Side-chain substitutions in a nanobody against bacterial guanylate kinase

The target was a bacterial guanylate kinase, represented by the sequence: MSDTGRLIVFAAPAGAGKTTVIRAVRVRNPEWKFSCSATTRPPRPGEVHGQDYFFLTRPEFMQRVDAGAFLEYEEVHGNMYGTLKAIVDEALRNKNTMVLDLDVKGASNIKRHYPDALTIFIKPPSMEVLKQRLSKRGTDSPEVIHKRLERVEMEMAYMDKFDCIIVNNEIEQAVADVLRCVESKWPLA

The starting nanobody, numbered sequentially like the target rather than by an antibody scheme, was: QVQLVESGGGLVQAGDSLRLSCAASGRTDSLLAAGWFRQALGKEREFVAVIIFFDDRTYYTDSVKGRFTISRDNAKNTVYLQMNSLKPEDTAVYYCARTTVVLVRLLQSEKAYDYWGQGTQVTVSS

All structures and binding outcomes described here were predicted by computation, and none was measured.

F54Y in the binder's CDR2, when compared with the starting design, produced tighter predicted binding. The phenylalanine had rested against target K123 and M159. Tyrosine kept those contacts, reached target I165 and formed a hydrogen bond to target D160, which suggested a better fit to this partly polar patch. Nearby, binder R57 stopped packing against D160, and binder D55 came close to that residue's like charge. The variant became the template, the design on which further substitutions were made.

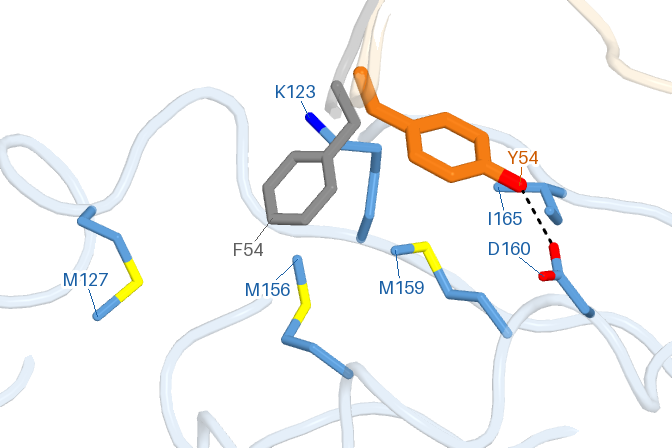
F54Y is shown with the old side chain in gray, the new one in orange, and target K123, M127, M156, M159, D160 and I165 in blue. Throughout, dashed lines are the polar contacts of just the one model drawn; the discussion ignores those that don't recur across predictions.

R57K, also in CDR2, was expected to improve binding. Lysine preserved the salt bridge that arginine had made with target D160. Binder Y54 lost its hydrogen bond to D160, and binder D114 moved near the similarly charged target D177, so the contacts offered no clear reason for the gain. K57 was carried forward with Y54.

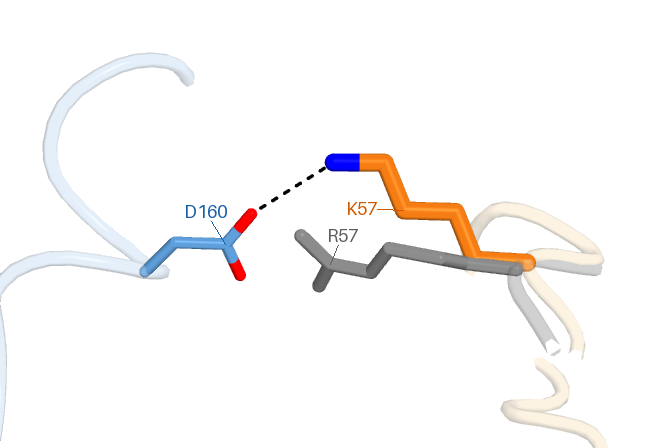
R57K is shown beside target D160.

Y54F, applied to this template, yielded a looser binder in the prediction. The restored phenylalanine touched target K123, M159 and I165 just as tyrosine did. Because the hydrogen bond to D160 was already absent from the template, its loss could not explain the preference for tyrosine. Y54 was retained.

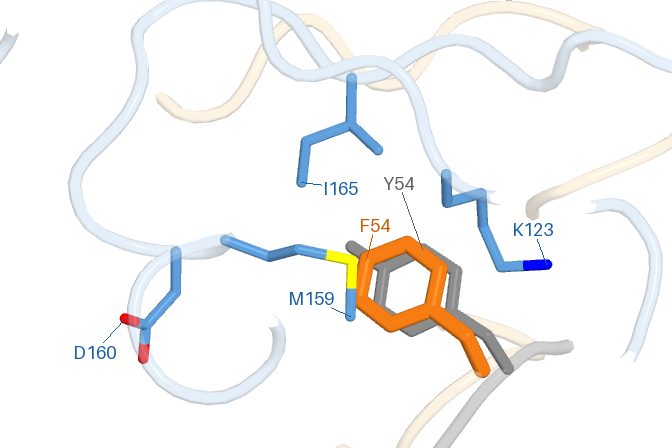
Y54F is shown with target K123, M159, D160 and I165.

Y54W produced modelled binding about equivalent to that of the template. Tryptophan lay against the same target residues, K123, M159 and I165, while binder V102 lost its packing against I165. The patch appeared to accommodate a larger aromatic ring without net benefit, and the template was unchanged.

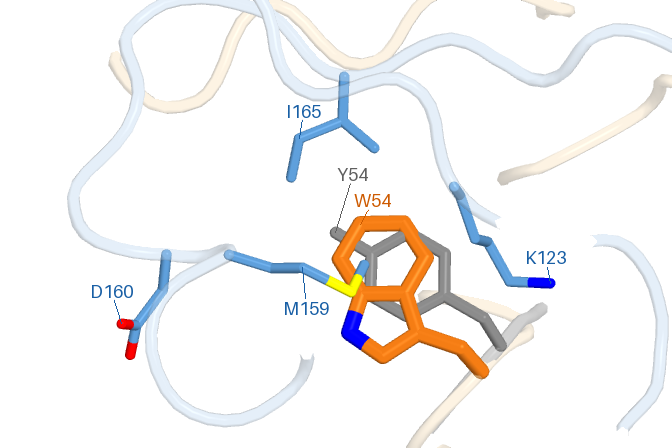
Y54W is shown with target K123, M159, D160 and I165.

K57I in CDR2 and K111V in CDR3 were together expected to weaken binding greatly. Isoleucine gave up the salt bridge to target D160 and found no lasting contact in its place. Binder position 111 kept its hydrogen bond to target R180, which used the backbone and so did not require lysine. The lost charge pair was the likelier cause, although this variant did not separate the substitutions. Neither was kept.

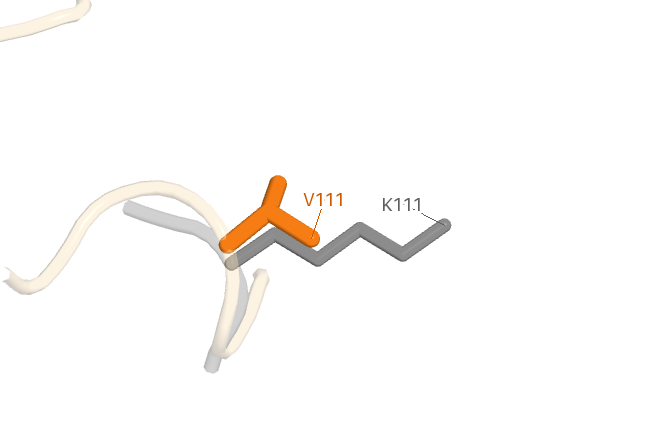
K111V is shown with no target residue near enough to be drawn.

A112D in CDR3 yielded a far looser predicted binder. The alanine backbone had formed a hydrogen bond with target R180, whereas the variant could not be placed reliably on the target. An acid beside an arginine might seem attractive, but a carboxylate needs room and is costly to strip of water, and it may have disturbed the loop. Alanine stayed.

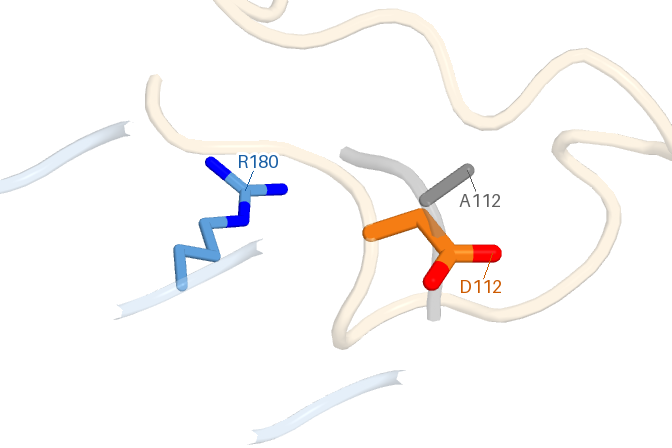
A112D is shown beside target R180.

K57H, when compared with the template, produced much looser computed binding. The salt bridge to target D160 disappeared, and histidine, which is shorter and mostly uncharged at neutral pH, made no persistent contact. Taken with the arginine and isoleucine results, this suggested that binder position 57 needed a long, positively charged side chain. Lysine was retained.

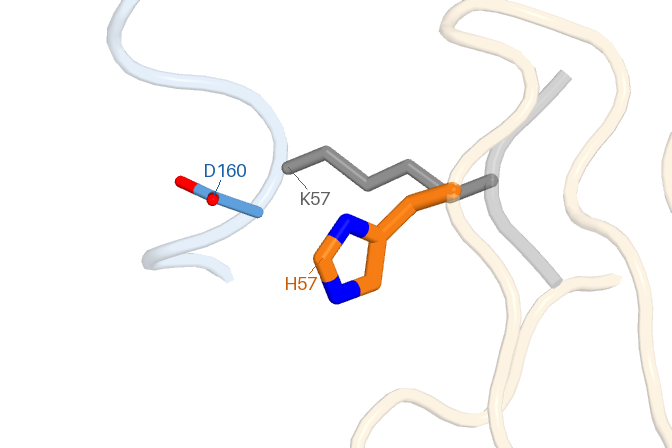
K57H is shown beside target D160.

Y113Q in CDR3 was expected to weaken binding severely. The tyrosine had only grazed target R180, yet its replacement left no dependable model of the complex. So slight a contact did not explain the loss, and the ring may instead have supported the shape of the binder's own loop. The substitution was discarded.

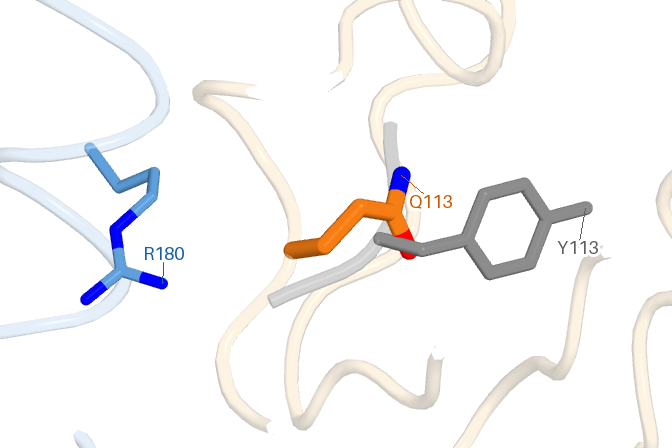
Y113Q is shown beside target R180.

V102F and R105S, applied together in CDR3, yielded a much looser binder by prediction. Binder V102 had packed against target I165 and paired with it backbone to backbone. Binder R105 had formed a salt bridge with target D163 and a hydrogen bond to the backbone of target F162. The variant had no well-defined bound arrangement. A bulky ring could have disrupted the backbone pairing, and serine could not supply the charge, but the effects were not separable. The template stood.

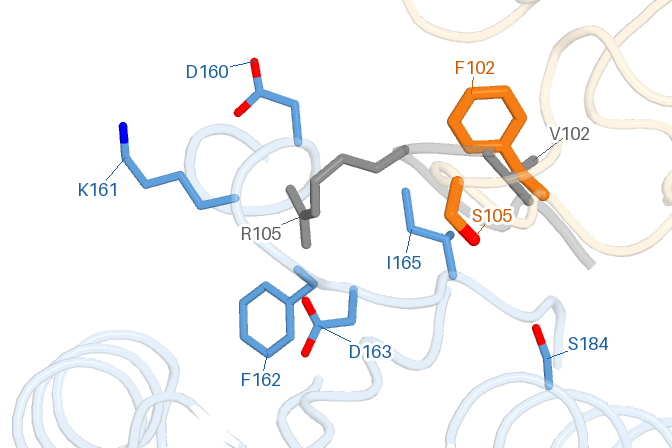
V102F and R105S are shown with target D160, K161, F162, D163, I165 and S184.

T99E in CDR3 produced far looser predicted binding than the template. Threonine had formed a hydrogen bond with target R180, and with glutamate the binder's placement became uncertain. As with A112D, adding an acid near R180 brought no reward, perhaps because the longer side chain did not fit where a small one had. T99 was kept.

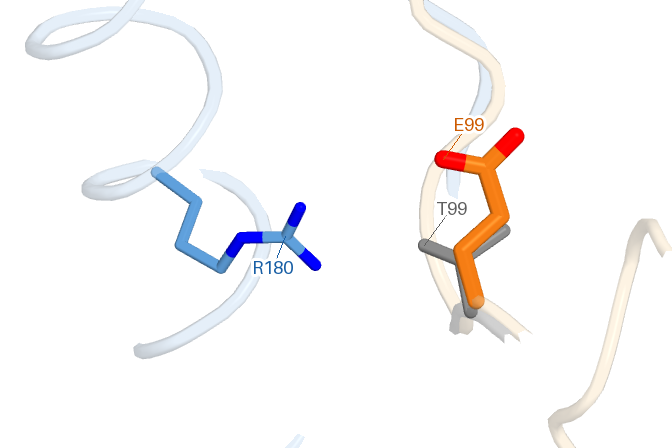
T99E is shown beside target R180.

Y54M was expected to weaken binding sharply. Tyrosine had covered target K123, M159 and I165, but the methionine complex was too uncertain for its contacts to be read. Since phenylalanine and tryptophan had both maintained that packing, a flat, rigid ring seemed to matter more than hydrophobicity alone. Tyrosine remained.

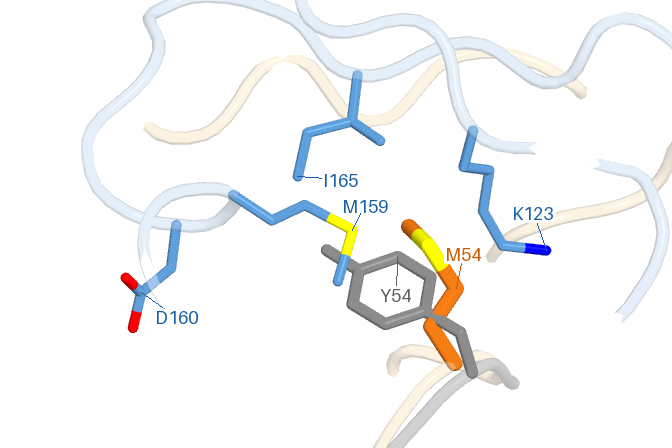
Y54M is shown with target K123, M159, D160 and I165.

Y54I with V102G yielded a far looser modelled binder. Both original side chains had rested on target I165, and the variant found no reliable position on the target. Isoleucine removed the aromatic ring, while glycine removed a side chain and may have loosened the backbone paired with I165. Either could have been responsible, and neither was adopted.

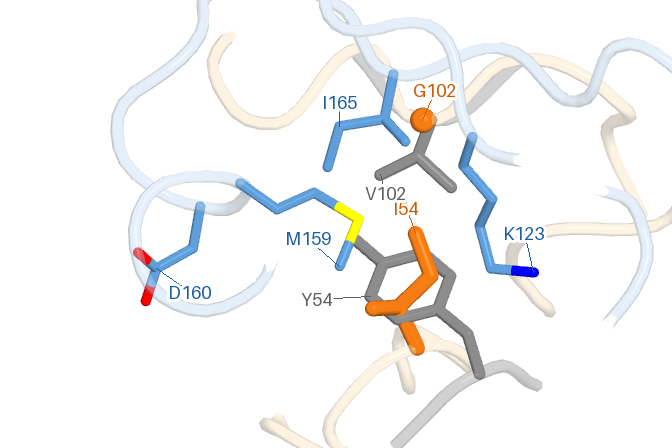
Y54I and V102G are shown with target K123, M159, D160 and I165.

D29L in CDR1, when compared with the template, produced looser predicted binding. The backbone hydrogen bond from binder D29 to target N169 gave way to leucine packing, and binder S30 also lost its hydrogen bond to N169. Nonpolar contact appeared to be a poor exchange for hydrogen bonding at this polar target loop, and D29 was retained.

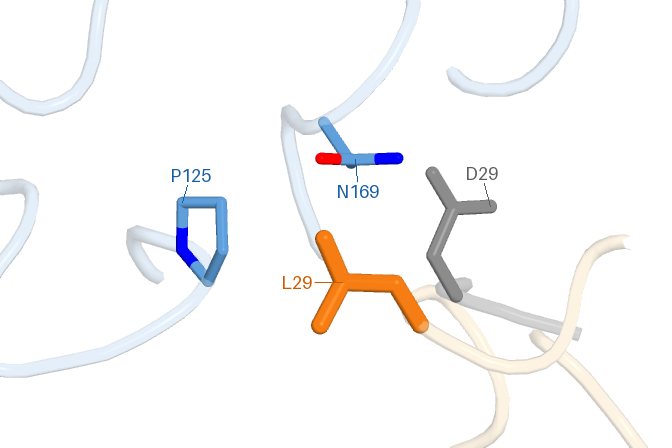
D29L is shown with target P125 and N169.

V101L and D114F, both in CDR3, were expected to weaken binding greatly. Binder V101 had sat against target I166 and D177. Binder D114 had packed and formed a salt bridge with target R180, while lying near the like charge of D177. No trustworthy complex emerged for the variant. Crowding by either larger side chain was plausible but unproven, and the template was unchanged.

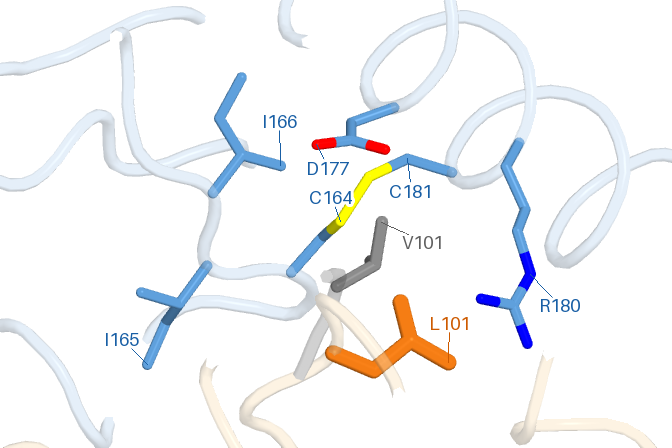
V101L is shown laid onto the earlier design's pose, with target C164, I165, I166, D177, R180 and C181.

L103I and D114N, applied together in CDR3, yielded a tighter predicted binder. Isoleucine kept leucine's contacts with target C164 and S184. Asparagine still lay against target R180, giving up the salt bridge but also removing the like charge near target D177. Elsewhere, binder T100 gained packing against target Q173, binder R105 gained a hydrogen bond to the backbone of target S184, and binder V104 lost its packing against target I165. Relief of repulsion or a better-seated loop may have helped, but neither substitution could be credited alone. Both were kept.

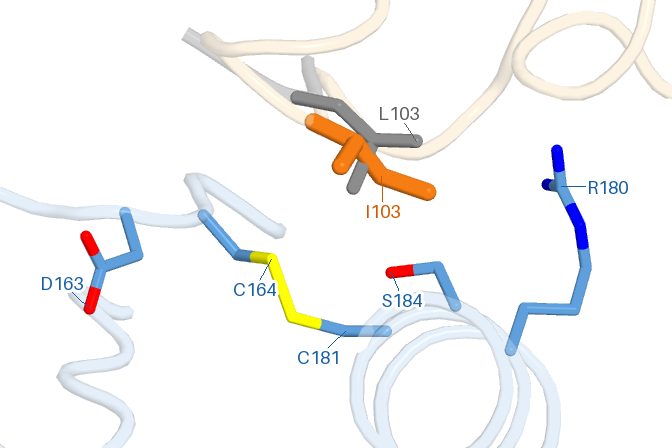
L103I is shown with target D163, C164, R180, C181 and S184.

The best design overall thus carried F54Y, R57K, L103I and D114N. It was predicted to bind far better than the starting nanobody, with a confidently modelled interface, and its sequence was: QVQLVESGGGLVQAGDSLRLSCAASGRTDSLLAAGWFRQALGKEREFVAVIIFYDDKTYYTDSVKGRFTISRDNAKNTVYLQMNSLKPEDTAVYYCARTTVVIVRLLQSEKAYNYWGQGTQVTVSS

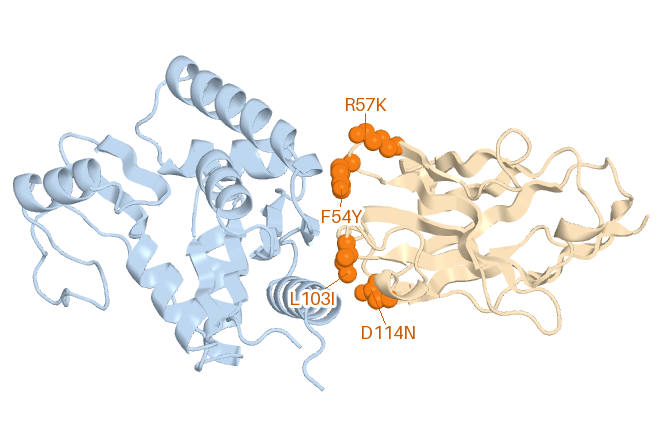
The final complex is shown with the target in pale blue, the binder in pale orange, and side chains that differ from the start as orange spheres.

Taken together, the predictions favored a binder whose CDR3 ran alongside the target strand, with the backbones of binder V102 and V104 paired to target I165 and D163, respectively. Compact, branched hydrophobic side chains occupied binder positions 101 to 104. On the adjacent target helix, binder T100 formed hydrogen bonds to Q173 and D177, while the backbone of a small residue at binder position 112 and a neutral amide at 114 met R180. In CDR1, binder L32 covered target I165 to V167, the polar binder residues D29 and S30 engaged target N169, and binder R27 paired with target E170. In CDR2, the predictions favored tyrosine or tryptophan at 54 and lysine at 57, although the lysine's salt bridge to target D160 was not among the final model's contacts.

The predictions disfavored nonaromatic residues at binder position 54, loss of the positive charge at 57, acids at 99 or 112, leucine at 29 and glutamine at 113. Enlarging V101, changing the size of V102, removing the charge of R105 and placing phenylalanine at 114 also appeared risky, though each was examined only alongside another substitution.